The target is the human KIAA0147 protein.

Target sequence: GSSGSSGRHVACLARSERGLGFSIAGGKGSTPYRAGDAGIFVSRIAEGGAAHRAGTLQVGDRVLSINGVDVTEARHDHAVSLLTAASPTIALLLEREAGSGPSSG

Starting binder sequence: PSEEERRRHRRELRELVDELERAVEEAGGGPLDLRRIKRILERMIERAVEIEIKREVEKVKYDILFFDDGELRKIIRELIEFLRRALR

Every structure and every effect on binding described here is a computational prediction, not a measurement.

Phenylalanine in place of the binder's Tyr62 gives stronger predicted binding than the starting design. Both rings, projecting from helix 3, rest against the target's Ser30 and His76. Only a hydroxyl is removed, which suggests that this spot prefers a nonpolar ring. This variant becomes the current lead.

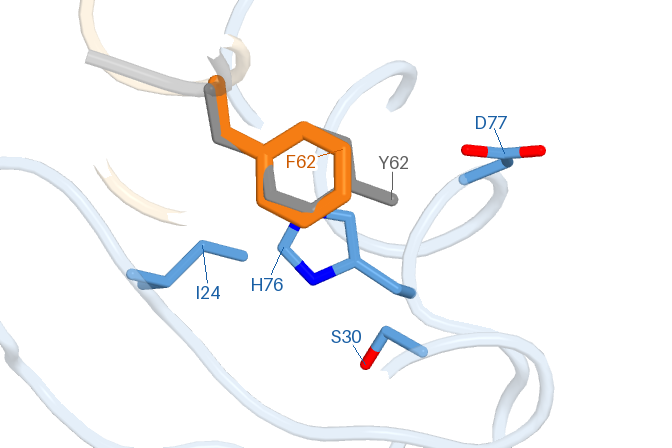
Phenylalanine (orange) in place of the binder's Tyr62 (gray), with the target's Ile24, Ser30, His76 and Asp77 in blue. Only one of the repeated predictions is pictured each time, with dashes for its possible hydrogen bonds; some don't hold up in repeat predictions, and the text doesn't count them.

Lysine in place of the binder's Glu58 is expected to leave it far less able to bind than the current lead. The glutamate, in helix 3, hydrogen-bonds to the target's loop residue Thr31, including its backbone. Lysine cannot accept hydrogen bonds as a carboxylate does, which may be why the variant has no reliable placement. Glu58 stays.

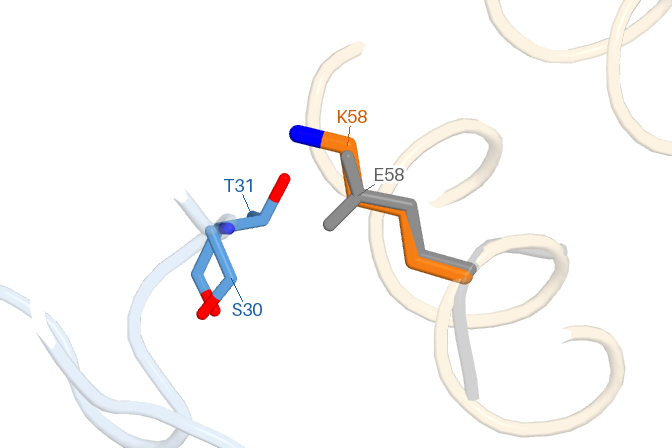
Lysine in place of Glu58, overlaid on the earlier pose beside the target's Ser30 and Thr31.

The model estimates that arginine in place of the binder's Val60 sharply diminishes binding. This helix 3 valine only grazes the target's Arg44, and with arginine the binding geometry becomes uncertain. Extra bulk is a plausible cause, perhaps aggravated by neighboring positive charges. The lead is unchanged.

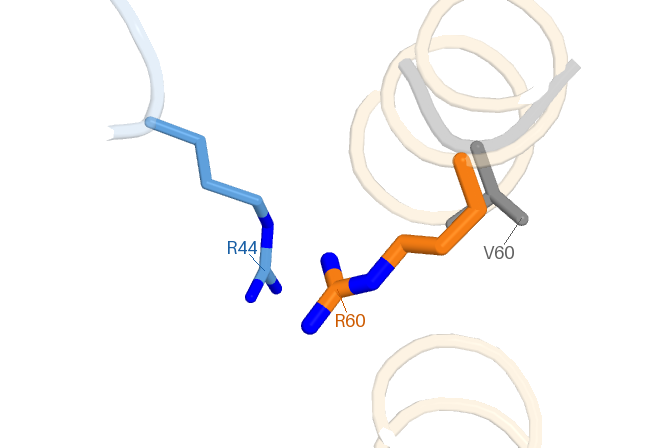
Arginine in place of Val60, with the target's Arg44.

Methionine in place of the binder's Lys59 is a predicted improvement and is carried forward. Either helix 3 side chain just brushes the target's Ala25 and Ser43, but the binder gains packing elsewhere: Arg55 against target Tyr33, and Glu58 against target Thr31. In the starting design the lysine lies near the target's Arg44, so methionine may relieve repulsion while preserving a slender, flexible shape.

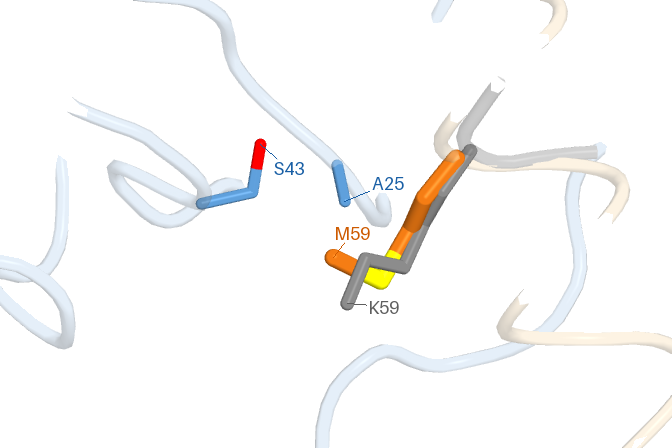
Methionine in place of Lys59, with the target's Ala25 and Ser43.

With leucine in place of that new Met59, the binder performs far worse in the model than the current lead. Leucine lightly touches the target's Ile24 and Ser43. The binder's Phe66 gains contact with target Thr84, but its Glu58 stops packing against target Ser30 and Thr31. Being uncharged is apparently not enough at position 59, where branching may disturb the fit. Methionine stays.

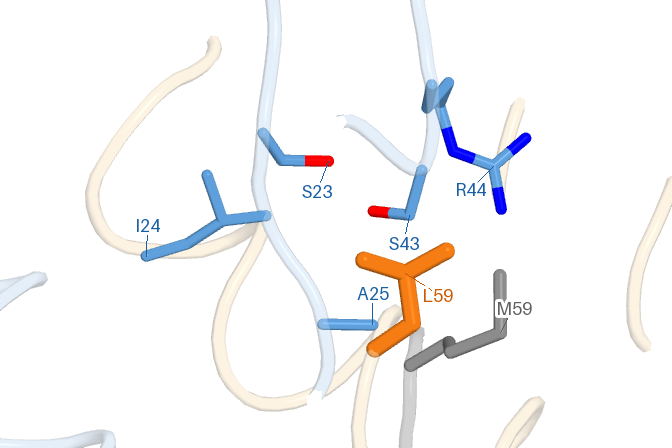
Leucine in place of Met59, with the target's Ile24, Ala25, Ser43 and Arg44.

Glutamine in place of the binder's Lys54, together with tryptophan in place of its Phe67, gives far weaker predicted binding than the current lead. Position 54, in helix 3, skims target Thr31 either way. Phe67, in a loop, lies against the target's Gly21, Phe22, Ser23, Arg44 and Ala46. Tryptophan adds hydrogen bonds to Ser23 and the Phe22 backbone but loses Gly21, and the contacts of the binder's Glu58 and Phe62 rearrange. The larger ring may shift the binder, though the two effects cannot be separated. Neither replacement is kept.

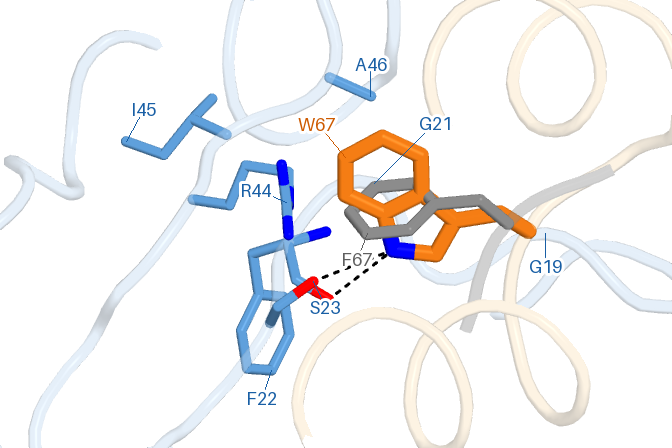
Tryptophan in place of Phe67, with the target's Gly21, Phe22, Ser23, Arg44 and Ala46.

Aspartate in place of the binder's Glu52, with threonine in place of its Leu65, is expected to leave it better able to bind. Both sit in helix 3. Position 52 has no consistent target contact before or after, while threonine keeps leucine's faint contact with target Val80 and adds another with Thr84. These small differences do not explain the gain or show which replacement matters. Both join the current lead.

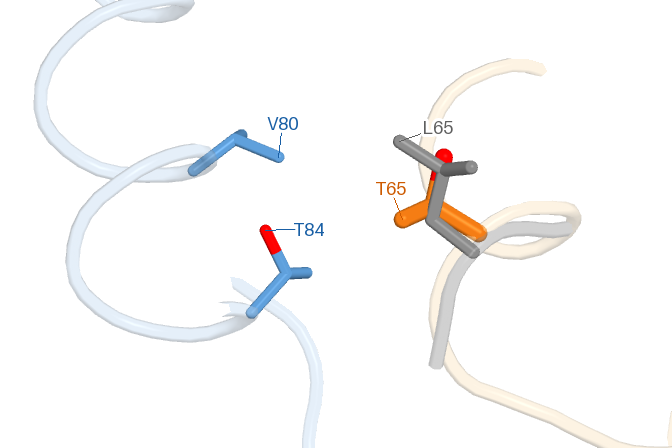
Threonine in place of Leu65, with the target's Val80 and Thr84.

By the model's estimate, threonine in place of the binder's Phe66 greatly diminishes binding. The ring reaches from helix 3 to sit between a target strand (Phe22, Ser23, Ile24) and a target helix (Val80, Leu83). Small, polar threonine probably cannot fill this largely hydrophobic space, and the variant cannot be positioned with confidence. Phe66 remains.

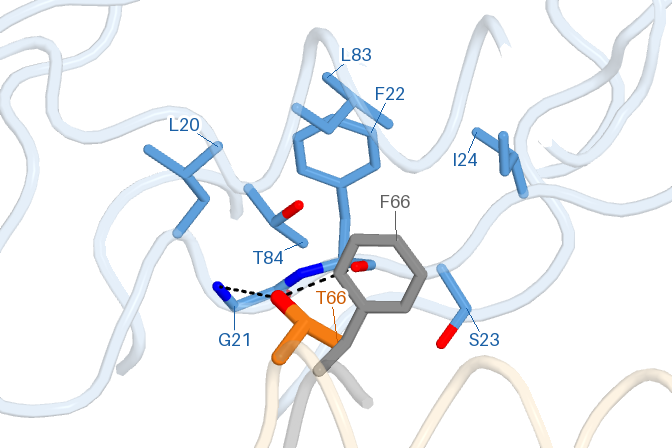
Threonine in place of Phe66, with the target's Phe22, Ser23, Ile24 and Leu83.

Methionine in place of the binder's Phe82 amounts to a neutral change in predicted binding. Neither side chain at this helix 4 position steadily touches the target, consistent with so little effect. The current lead keeps phenylalanine.

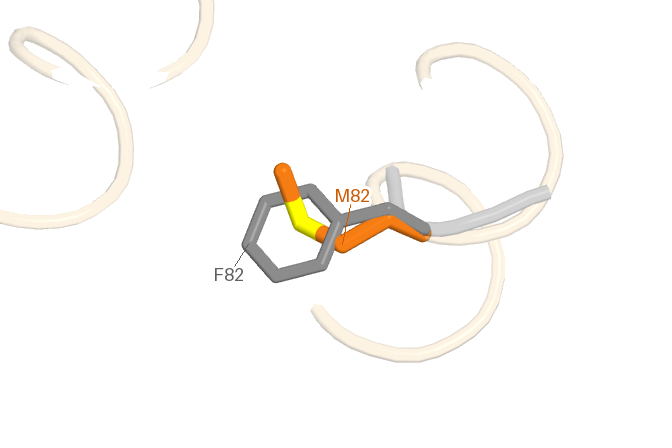
Methionine in place of Phe82, with no target residue close enough to draw.

The variant with glutamate in place of the binder's Phe67 is predicted to perform far worse than the current lead. Glutamate touches target Gly19 and hydrogen-bonds to the backbone of target Leu20 and Gly21, but the ring's broad packing is gone. The binder's Arg55, Glu58 and Phe62 also lose packing at the target's Ser30 or Thr31. The new bonds seem a poor exchange, and the variant is dropped.

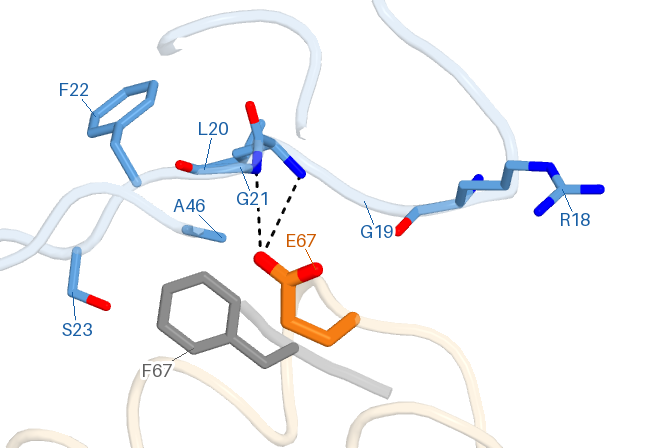
Glutamate in place of Phe67, with the target's Gly19, Leu20, Gly21 and Phe22.

Isoleucine in place of the binder's Glu58, plus tyrosine in place of its Phe67, is computed to bind far more weakly than the current lead. No dependable structure emerges. Isoleucine cannot reproduce glutamate's hydrogen bonds to target Thr31, and tyrosine adds a hydroxyl to a well-packed ring. Either or both could be responsible, and neither is retained.

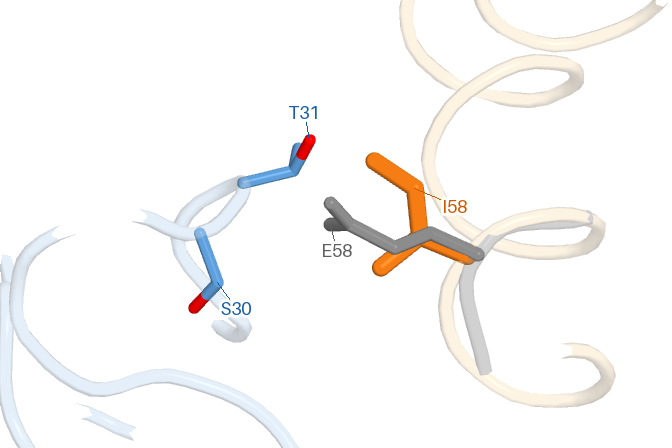
Isoleucine in place of Glu58, overlaid on the earlier pose beside the target's Ser30 and Thr31.

Arginine in place of the binder's Phe67 is predicted to leave it much less able to bind. The model finds no convincing arrangement for this variant. A flexible, charged chain probably substitutes poorly for the ring, especially beside the target's positive Arg44. The lead stands.

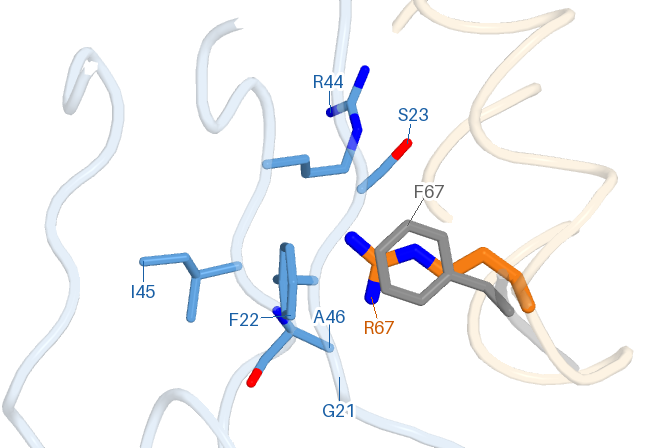
Arginine in place of Phe67, overlaid on the earlier pose beside the target's Phe22, Ser23, Arg44 and Ala46.

The model estimates that threonine in place of the binder's Ile51, combined with leucine in place of its Phe67, diminishes binding. Ile51, in helix 3, rests on target Thr31, which threonine hardly reaches. Leucine retains only glancing contacts with target Arg44 and Ala46. Both positions lose packing, so both may contribute, and the pair is set aside.

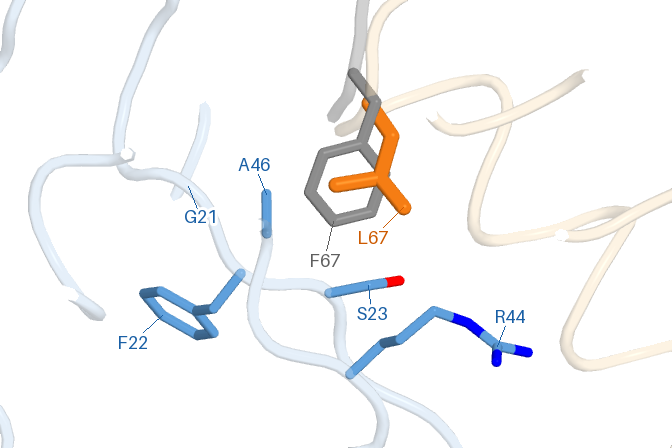
Leucine in place of Phe67, with the target's Gly21, Phe22, Ser23, Arg44 and Ala46.

Tyrosine in place of the binder's Val60 is a large predicted setback. Valine scarcely meets the target's Arg44, whereas tyrosine packs against it and forms a hydrogen bond, so the contacts do not explain the result. As with arginine here, size may be the problem. Valine stays.

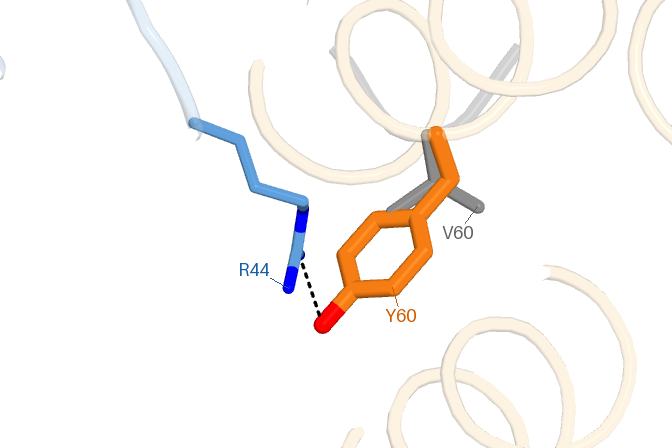
Tyrosine in place of Val60, with the target's Arg44.

With arginine in place of its Asp63, the binder is predicted to perform far worse than the current lead. This helix 3 aspartate hydrogen-bonds to target Ser23 and forms a salt bridge with target Arg44. Reversing the charge likely turns attraction into repulsion, and the variant's placement is unresolved. Asp63 is retained.

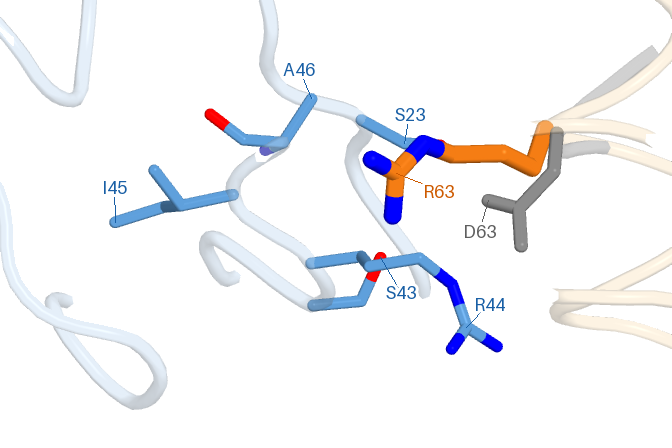
Arginine in place of Asp63, overlaid on the earlier pose beside the target's Ser23, Ser43 and Arg44.

Arginine in place of the binder's Lys54, with glutamate in place of its Val60, gives far weaker modelled binding than the current lead. The original residues only brush target Thr31 and Arg44, respectively. Although glutamate might attract Arg44, no trustworthy complex results. This fits a preference for a compact residue at position 60, but an effect from position 54 cannot be excluded. Neither is carried forward.

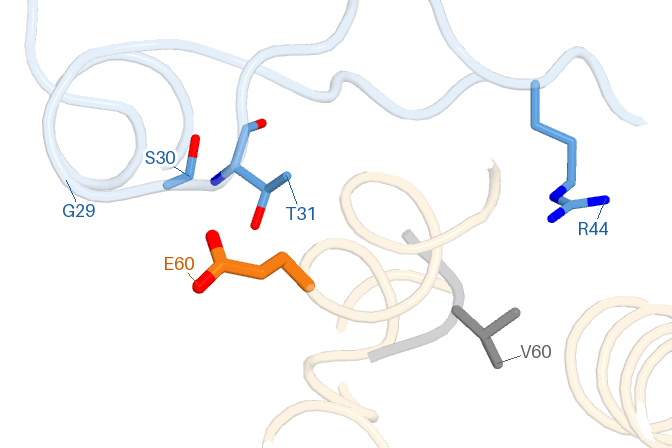
Glutamate in place of Val60, overlaid on the earlier pose beside the target's Ser30, Thr31 and Arg44.

The best design overall carries Asp52, Met59, Phe62 and Thr65, and is predicted to bind far better than the starting design, with a confidently modelled interface.

Final binder sequence: PSEEERRRHRRELRELVDELERAVEEAGGGPLDLRRIKRILERMIERAVEIDIKREVEMVKFDITFFDDGELRKIIRELIEFLRRALR

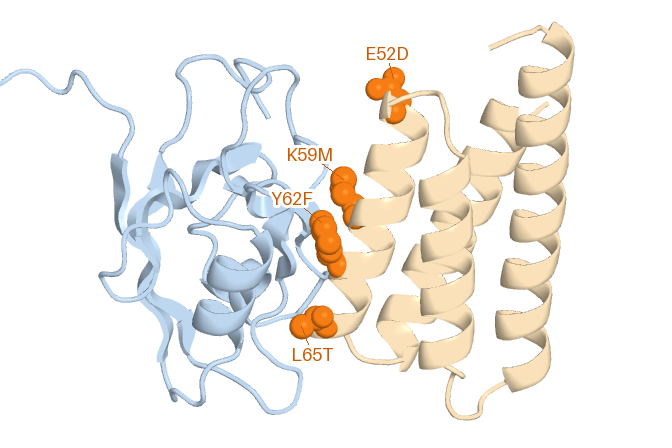
The final complex, with the target pale blue, the binder pale orange and side chains that differ from the start as orange spheres.

The predictions favor a binder that presents three phenylalanines from helix 3 and the following loop: Phe62 against target Ser30 and His76, Phe66 between the target's strand and helix, and Phe67 across target Gly21 to Ser23, Arg44 and Ala46. They also favor acidic side chains at binder positions 58, for hydrogen bonds to target Thr31, and 63, for target Ser23 and Arg44. Unbranched methionine suits position 59, where it packs against target Tyr33 in the final model. Salt bridges from the binder's Asp68 to target Arg18 and from its Glu78 to target Arg44 also appear, although no variant tests them.

In the binder, the predictions argue against positive charge at 58 or 63, leucine at 59, larger side chains at 60, a small polar residue at 66, and giving up phenylalanine at 67, even for a residue that adds hydrogen bonds.